The target is the putative cytosolic iron-sulfur protein assembly protein CIAO1-like protein from Smittium culicis.

Target sequence (residues named without a prefix): MCKLTEIQVLTGHEGQVWKVRWNPAGDRLLSCSGDKSIRLWAPLNPSILKQIHSPPSRKDSGWTCLFNLDNAHKRAVRHVCFEPTSGQVFASASFDGTCAIWDQNYSKGS

Starting antibody Fv and first template (heavy chain H:, light chain L:, each numbered sequentially): VH: QVQLQESGPGLVAPSQSLSITCTVSGFSLTKYNVNWVRQPPGKGLEWLGMILYDGYAGYNSALKSRLSISKDNSKSQVFLKMNSLHTDDTARYYCARAEELTMDYWGQGTTLTVSS VL: DIVLTQSPASLSASVGETVTITCRASGNINKYLAWYQQKQGKSPQLLVYYASRLADGVPSRFSGSGSGTQYSLKINSLQPDDFGSYYCQHEKSLPLTFGGGTKLEIK

Structure prediction before any mutation:
Amino acid sequence: MCKLTEIQVLTGHEGQVWKVRWNPAGDRLLSCSGDKSIRLWAPLNPSILKQIHSPPSRKDSGWTCLFNLDNAHKRAVRHVCFEPTSGQVFASASFDGTCAIWDQNYSKGS
Amino acid sequence: QVQLQESGPGLVAPSQSLSITCTVSGFSLTKYNVNWVRQPPGKGLEWLGMILYDGYAGYNSALKSRLSISKDNSKSQVFLKMNSLHTDDTARYYCARAEELTMDYWGQGTTLTVSS
Amino acid sequence: DIVLTQSPASLSASVGETVTITCRASGNINKYLAWYQQKQGKSPQLLVYYASRLADGVPSRFSGSGSGTQYSLKINSLQPDDFGSYYCQHEKSLPLTFGGGTKLEIK
Repeated sequence: MCKLTEIQVLTGHEGQVWKVRWNPAGDRLLSCSGDKSIRLWAPLNPSILKQIHSPPSRKDSGWTCLFNLDNAHKRAVRHVCFEPTSGQVFASASFDGTCAIWDQNYSKGS
Repeated sequence: QVQLQESGPGLVAPSQSLSITCTVSGFSLTKYNVNWVRQPPGKGLEWLGMILYDGYAGYNSALKSRLSISKDNSKSQVFLKMNSLHTDDTARYYCARAEELTMDYWGQGTTLTVSS
Repeated sequence: DIVLTQSPASLSASVGETVTITCRASGNINKYLAWYQQKQGKSPQLLVYYASRLADGVPSRFSGSGSGTQYSLKINSLQPDDFGSYYCQHEKSLPLTFGGGTKLEIK
């Protein structure tokens, strides 16, 4: 049996968190809530993704909220999911009877 | 030695678009984030947005519809574009490096004047 | 968005005095707060991050403190080089925001 360690608690939602979903690459987490919002969480530098192969240089924080869509839907947001290949877009579903498609703001350098 | 240098047009007419380039040295854009911050004459600092090491861009909520931030990692350049300029956009524009969200190195800034 | 309210907006003090500048956040930022100094005509420079950690090269007469929504920057034994403007910035989440600034002037 593996030893489980809590790495971080992601705070900010003001209602029940109904679902969380990893993007395909594992470097983004979506959450949706009864507070009608969707949040995107991510690590802010590449060393966090490597799961502590080097000690943190300045902060203990790992994952941070990149955006909060606090008016994403008119009622509770019950599901979110990423597009399964690139994770460039994601969908949400709400008790307001709608689904929405959201595009992330990426600028990929080489 | 970490350096950031902004370059832009200096003077632009209202309703036109702004393009400013931040050229960086001494660090990799694949390991650090870059912020854009502006300061109108005699006023405080206003965060415009940032681009993360992996290419994600986040923006000031009030300016989001007019802003675009992109980068070219191989050229060590970060780009700020702002559309539909107003005279209120007259300011000094800075780029600043962050390991996470704290801006530890700043450029000298470049002044933009929006005037007829 | 998190709004940061700095006070005072301006402050006059003499060399050798101790001053305190405050920054109040509209929501809990869990010590994710930085302080910057901007001298007249210059770019901002980082002084403090994570509420109380001094950036490299910053004199120990600067100190930051606070938690929750209330934060302070204290400058002991003011030097001539300390006059200028001071800004807080939260690092809790995007979007980032700055406080309105505090101008520290020589008396």

All structures and effects on binding described here are computed, not measured.

## Mutant 1

H:Glu100 rests against Leu44 and hydrogen-bonds to Asn45, L:Asn30 grazes Thr11, and L:Glu91 makes no lasting contact. Is combining H:Glu100 to Val, L:Asn30 to Tyr and L:Glu91 to Gln beneficial, detrimental or neutral?

Prediction: Detrimental, so the template stays. H:Val100 meets Leu44 and Asp60, and L:Tyr30 meets Thr11. Valine cannot keep the Asn45 hydrogen bond, a loss that may outweigh the new contacts.

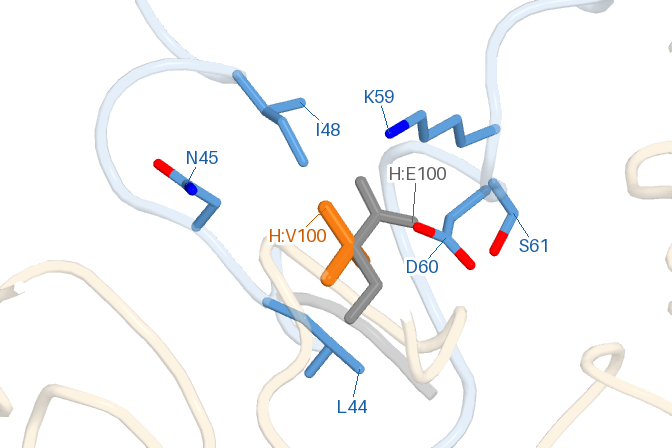
H:Glu100 to Val, with the old side chain gray, the new one orange, and target residues including Leu44, Asn45 and Asp60 blue. Only one of the repeated predictions is pictured each time, with dashes for its possible hydrogen bonds; the discussion ignores those that don't recur across predictions.

## Mutant 2

H:Leu52 and L:Leu94 touch Leu66, L:Leu94 also pairs backbones with Cys65, and H:Tyr59 has no stable partner. Would H:Leu52 to Ile, H:Tyr59 to Val and L:Leu94 to His raise or lower binding?

Prediction: Lower it, most likely. The mutant cannot be placed reliably on the target, so disturbed hydrophobic packing around Leu66 is only a guess.

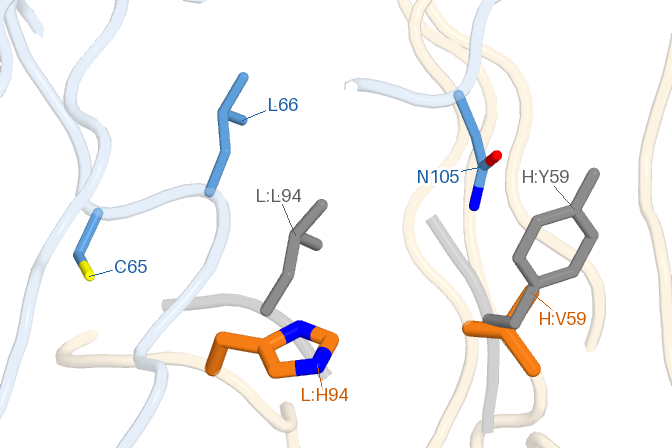
L:Leu94 to His and H:Tyr59 to Val, with Cys65, Leu66 and Asn105.

## Mutant 3

H:Glu99 brushes Leu44, Asn45 and Arg58, H:Glu100 engages Leu44 and Asn45, and L:Glu91 lacks a target partner. Will the target be bound less tightly after H:Glu99 to Asp, H:Glu100 to Trp and L:Glu91 to Trp?

Prediction: Yes, far less tightly. No trustworthy pose emerges, though two bulky indoles might crowd the interface.

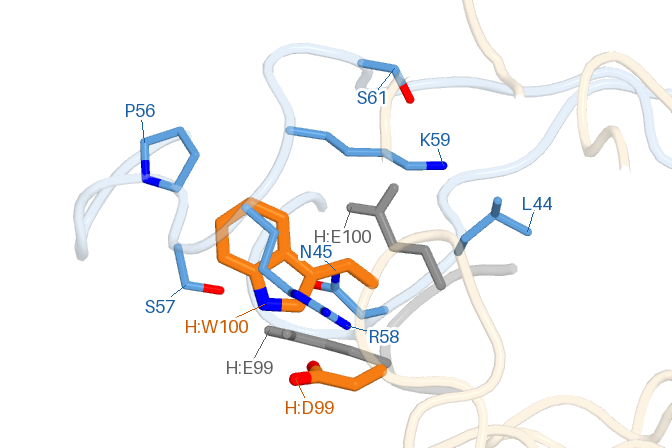
H:Glu100 to Trp and H:Glu99 to Asp, laid onto the template's pose, with Leu44, Asn45 and Arg58.

## Mutant 4

H:Tyr53 hydrogen-bonds to the Pro43 backbone and lies along Leu44, Asn45 and Pro46, while H:Tyr59 and H:Glu99 make little or no contact. How do H:Tyr53 to Asn, H:Tyr59 to Ala and H:Glu99 to Arg affect the favorability of binding?

Prediction: It goes down. None of the new residues holds the target, the pose shifts, and hydrogen bonds from H:Asn33 to Leu44 and H:Glu100 to Asn45 disappear. Losing the H:Tyr53 ring is a plausible cause.

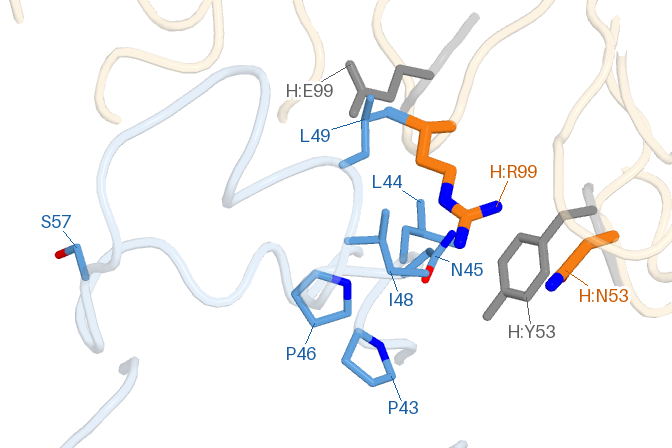
H:Glu99 to Arg and H:Tyr53 to Asn, with Pro43, Leu44, Asn45 and Pro46.

## Mutant 5

H:Tyr56 nestles against Leu40, Leu66 and Tyr106. Is H:Tyr56 to Phe harmful or helpful to the complex?

Prediction: Harmful. Phenylalanine keeps only Leu66. The missing hydroxyl is the sole chemical difference, which suggests that this site prefers a ring with a polar tip.

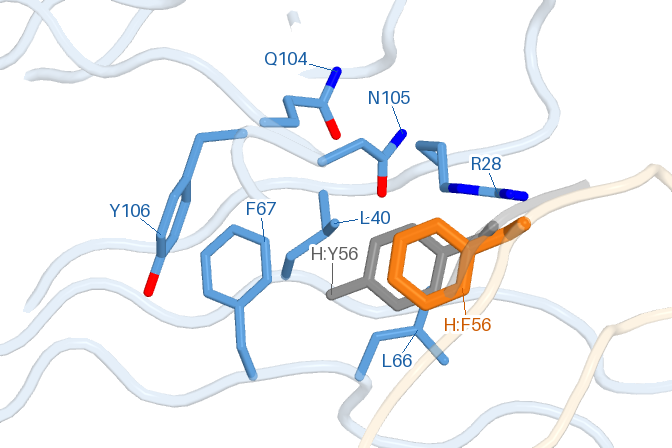
H:Tyr56 to Phe, with Leu40, Leu66 and Tyr106.

## Mutant 6

H:Leu101 leans on Leu44. Does the H:Leu101 to Phe mutant bind more tightly or more loosely than the template?

Prediction: More loosely. The ring keeps Leu44 and reaches Thr64, but L:Tyr49 and L:Arg53 lose interactions with Arg58, and L:Lys92 loses its hydrogen bond to Thr11. The extra bulk may nudge the light chain away from the target.

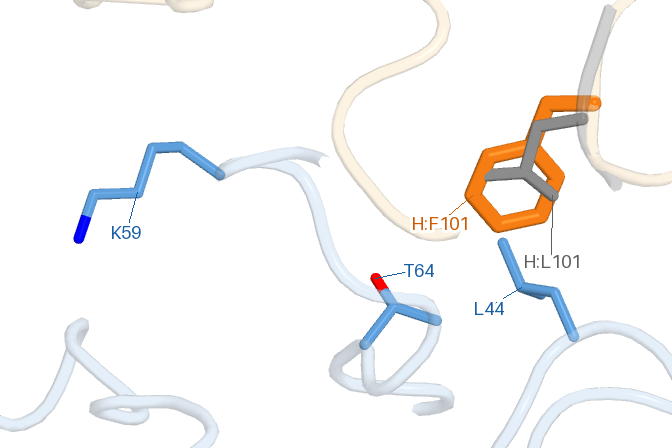
H:Leu101 to Phe, with Leu44, Lys59 and Thr64.

## Mutant 7

H:Glu100 holds Leu44 and Asn45, H:Glu99 only skims the target, and L:Glu91 stays clear. Which label fits H:Glu99 to Asn, H:Glu100 to Ile and L:Glu91 to Ala: beneficial, detrimental or neutral?

Prediction: Neutral, and the template is kept. The antibody docks differently, with H:Ile100 against Leu40, Leu66, Phe67 and Gln104. The backbones of H:Asn99 and L:Ala91 hydrogen-bond to Tyr106 and Arg28, respectively. One interface seems to be traded for a comparable one.

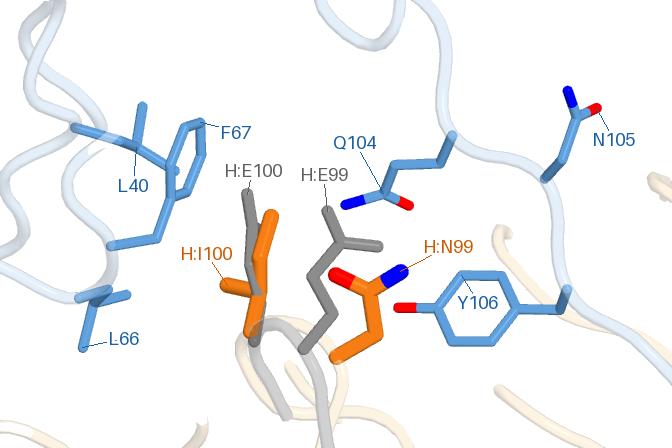
H:Glu100 to Ile and H:Glu99 to Asn, with the template laid onto the new pose beside Leu40, Leu66, Phe67 and Tyr106.

## Mutant 8

H:Thr102 grazes Arg58 and Lys59, L:Tyr49 lies against Arg58, and H:Asp104 has no target partner. Would H:Thr102 to Trp, H:Asp104 to Ser and L:Tyr49 to Asn raise or lower binding?

Prediction: Neither; it would likely stay about the same. None of the new residues engages the target, and H:Glu100 loses its Asn45 hydrogen bond. The contacts do not explain why this costs so little.

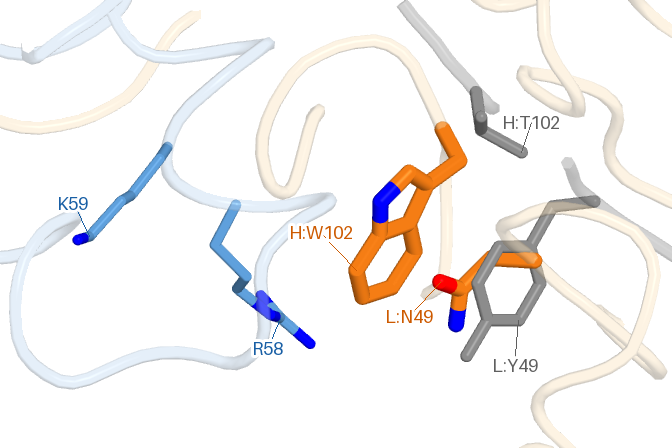
L:Tyr49 to Asn and H:Thr102 to Trp, with Arg58 and Lys59.

## Mutant 9

L:Tyr32 touches Ser61, L:Arg53 rests on Arg58 and hydrogen-bonds to its backbone, and H:Glu99 makes only glancing contacts. Will the target be bound less tightly after H:Glu99 to Gln, L:Tyr32 to Trp and L:Arg53 to Lys?

Prediction: No, about equally tightly, and the edits are not kept. L:Trp32 leaves Ser61 and L:Lys53 scarcely reaches Arg58, so these contacts appear dispensable.

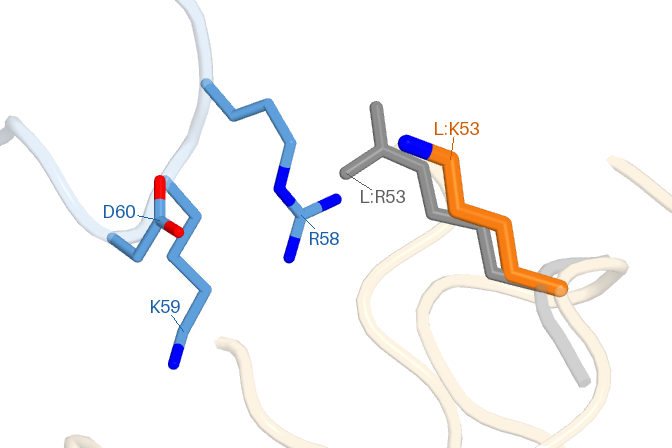
L:Arg53 to Lys, with Arg58, Lys59 and Asp60.

## Mutant 10

H:Tyr56 contacts Leu40, Leu66 and Tyr106, H:Leu101 meets Leu44, and L:Tyr32 meets Ser61. How do H:Tyr56 to Met, H:Leu101 to Val and L:Tyr32 to Asp affect the favorability of binding?

Prediction: It falls steeply. There is no dependable pose to inspect, but removing two rings and shortening a leucine could weaken several packing sites at once.

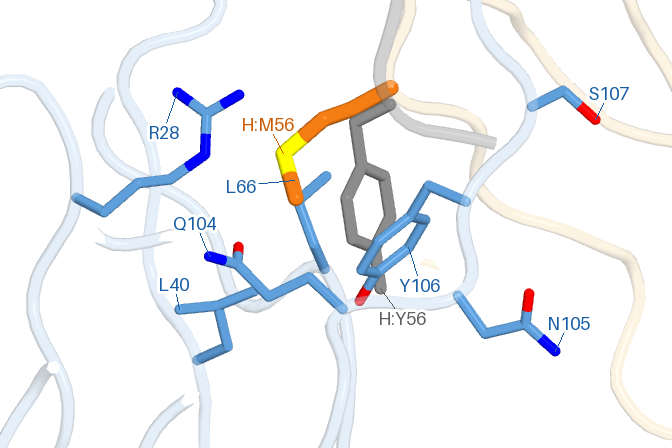
H:Tyr56 to Met, with Leu40, Leu66 and Tyr106.

## Mutant 11

H:Tyr53 covers the stretch from Pro43 through Pro46. Is H:Tyr53 to Lys harmful or helpful?

Prediction: Harmful. Lysine finds no lasting partner and the pose shifts. Packing appears elsewhere, but the hydrogen bonds to Leu44 and Asn45 vanish, as in mutant 4. This single edit suggests that the tyrosine sets the docking position.

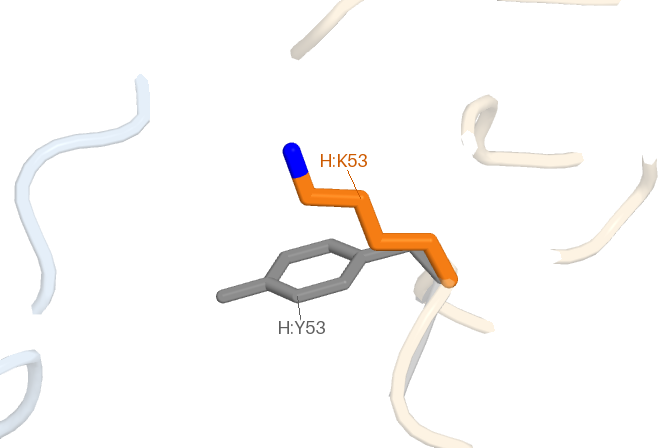
H:Tyr53 to Lys, with the template laid onto the new pose and no target residue near enough to draw.

## Mutant 12

H:Ile51 brushes Ser107, H:Tyr56 sits against Leu40, Leu66 and Tyr106, and H:Tyr59 is unengaged. Do H:Ile51 to Phe, H:Tyr56 to Trp and H:Tyr59 to Phe make binding tighter or looser?

Prediction: Looser. H:Trp56 retains only Leu66, H:Leu52 loses its own contact there, and neither phenylalanine holds the target. The indole may fit this patch poorly, though its effect is not isolated.

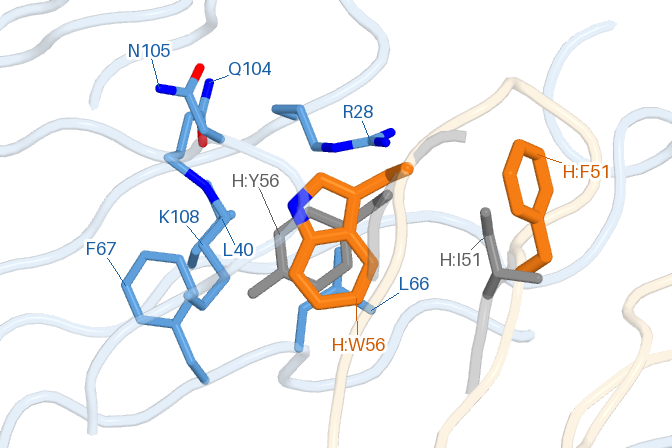
H:Tyr56 to Trp and H:Ile51 to Phe, with Leu40, Leu66 and Phe67.

## Mutant 13

L:Asn30 only just reaches Thr11. Is L:Asn30 to Glu beneficial, detrimental or neutral?

Prediction: Beneficial, and this mutant becomes the template. L:Glu30 hydrogen-bonds to Thr11, probably because its longer side chain brings a good acceptor within reach. That apparently outweighs a lost backbone hydrogen bond between H:Gly55 and Ser107.

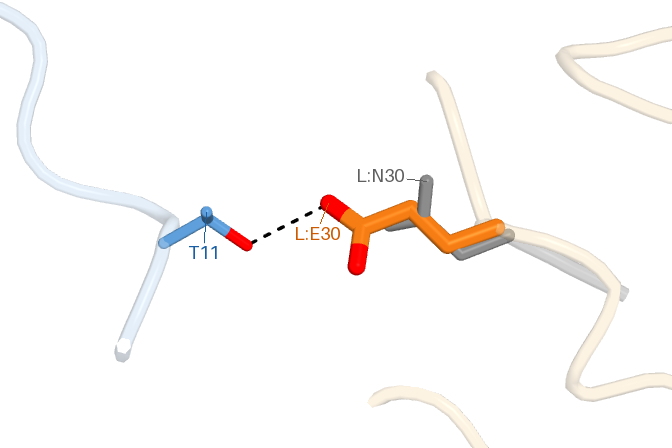
L:Asn30 to Glu, with Thr11.

## Mutant 14

In this template, H:Glu100 touches Leu44 and hydrogen-bonds to Asn45, L:Arg53 merely grazes Arg58 and Lys59, and L:Ala55 has no partner. Would H:Glu100 to Asn, L:Arg53 to Ser and L:Ala55 to Glu raise or lower binding?

Prediction: Raise it, most likely, and all three edits enter the template. H:Asn100 keeps Leu44 and hydrogen-bonds to Asp60 and Ser61, L:Ser53 hydrogen-bonds to Arg58, and L:Glu55 stays clear. H:Gly55 regains Ser107, while H:Tyr53 loses its Pro43 bond. Removing an acid near Asp60 and a base near Arg58 may ease repulsion, but no edit can be credited alone.

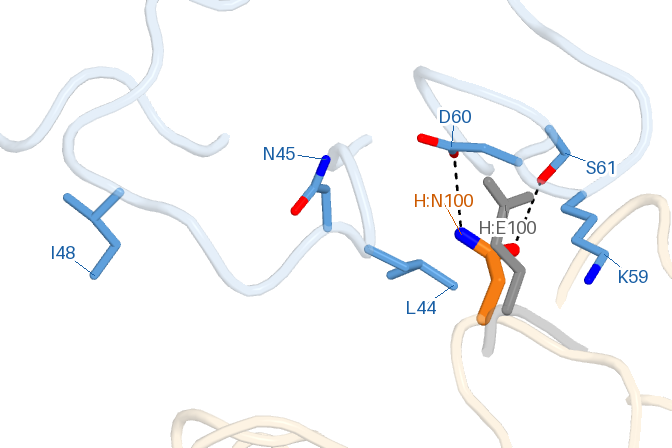
H:Glu100 to Asn, with Leu44, Asn45, Asp60 and Ser61.

## Mutant 15

H:Tyr56 still lies against Leu40, Leu66 and Tyr106. Will the target be bound less tightly after H:Tyr56 to Phe in the updated template?

Prediction: Yes, less tightly, so tyrosine stays. This time phenylalanine keeps those partners and adds Phe67, although H:Tyr59 loses a recently gained contact with Asn105. The hydroxyl again seems to matter, but the contacts do not show why.

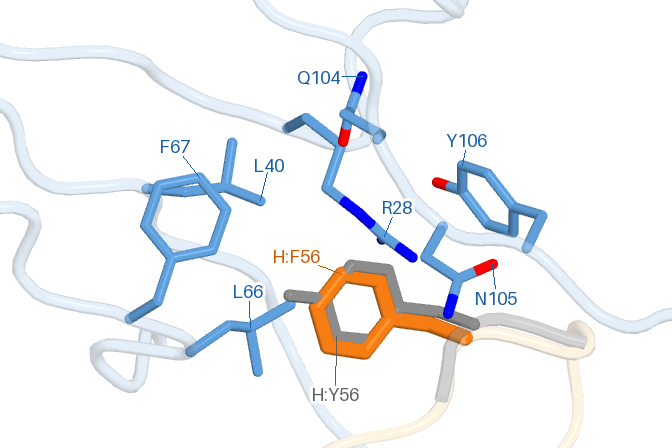
H:Tyr56 to Phe, with Leu40, Leu66, Phe67, Asn105 and Tyr106.

## Mutant 16

H:Ala57 shares a backbone hydrogen bond with Asn105, H:Thr102 now has no stable contact, and L:Glu91 skims Ser61. How do H:Ala57 to Pro, H:Thr102 to Ser and L:Glu91 to Arg affect the favorability of binding?

Prediction: It goes up, and all three edits are kept. L:Arg91 rests on Leu44 and hydrogen-bonds to the Asp60 backbone, H:Pro57 trades the Asn105 bond for packing against Tyr106, and H:Ser102 brushes Asp60. H:Tyr53 regains Pro43 and H:Asn100 bonds to Asn45, while the Ser107 bond is lost. A long, positive donor plausibly suits Asp60 better than an acid does, though the edits share the credit.

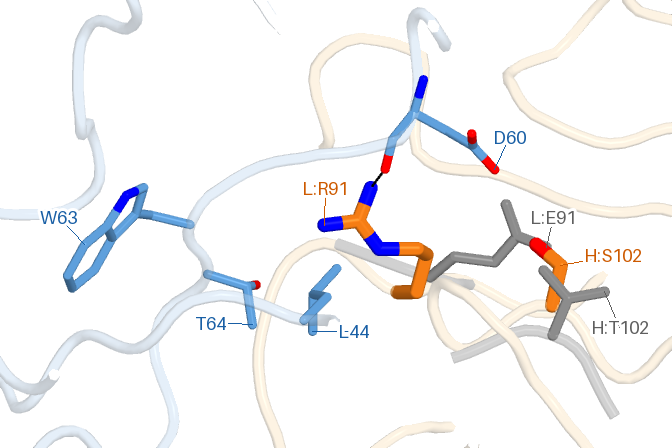
L:Glu91 to Arg and H:Thr102 to Ser, with Leu44, Asp60, Trp63 and Thr64.

## The resulting design

Mutant 16, which also carries the edits of mutants 13 and 14, is the best overall. It is predicted to bind far better than the starting antibody, with moderate confidence in the modelled interface.

Final sequence: VH: QVQLQESGPGLVAPSQSLSITCTVSGFSLTKYNVNWVRQPPGKGLEWLGMILYDGYPGYNSALKSRLSISKDNSKSQVFLKMNSLHTDDTARYYCARAENLSMDYWGQGTTLTVSS VL: DIVLTQSPASLSASVGETVTITCRASGNIEKYLAWYQQKQGKSPQLLVYYASSLEDGVPSRFSGSGSGTQYSLKINSLQPDDFGSYYCQHRKSLPLTFGGGTKLEIK

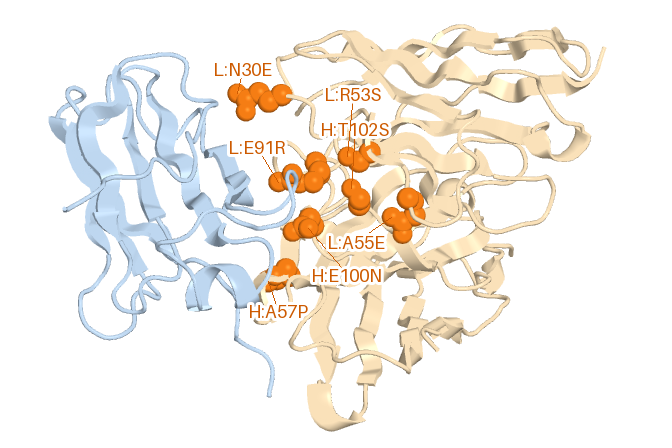
The whole final complex, with the target pale blue, the binder pale orange, and side chains that differ from the start as orange spheres.

## What does this target want from a binder?

The predictions favor two tyrosine anchors: H:Tyr53 along Pro43 through Pro46, and H:Tyr56 against Leu40, Leu66 and Tyr106. Leucines support them, with H:Leu101 on Leu44 and both H:Leu52 and L:Leu94 on Leu66. The hydrogen bond from H:Asn33 to the Leu44 backbone and the salt bridge from H:Asp54 to Arg28 persist, although neither position is tested.

At the target's polar loops, the predictions favor hydrogen-bonding side chains. L:Glu30 facing Thr11 is the only gain isolated by a single edit. Near Asp60, neutral H:Asn100 and positive L:Arg91 appear preferable to glutamates, though each arrives with other edits.

The predictions argue against replacing either anchor, even H:Tyr56 with phenylalanine, and against enlarging H:Leu101 to phenylalanine. More tentatively, they disfavor disturbing the leucines around Leu66 or placing tryptophans at both H:100 and L:91.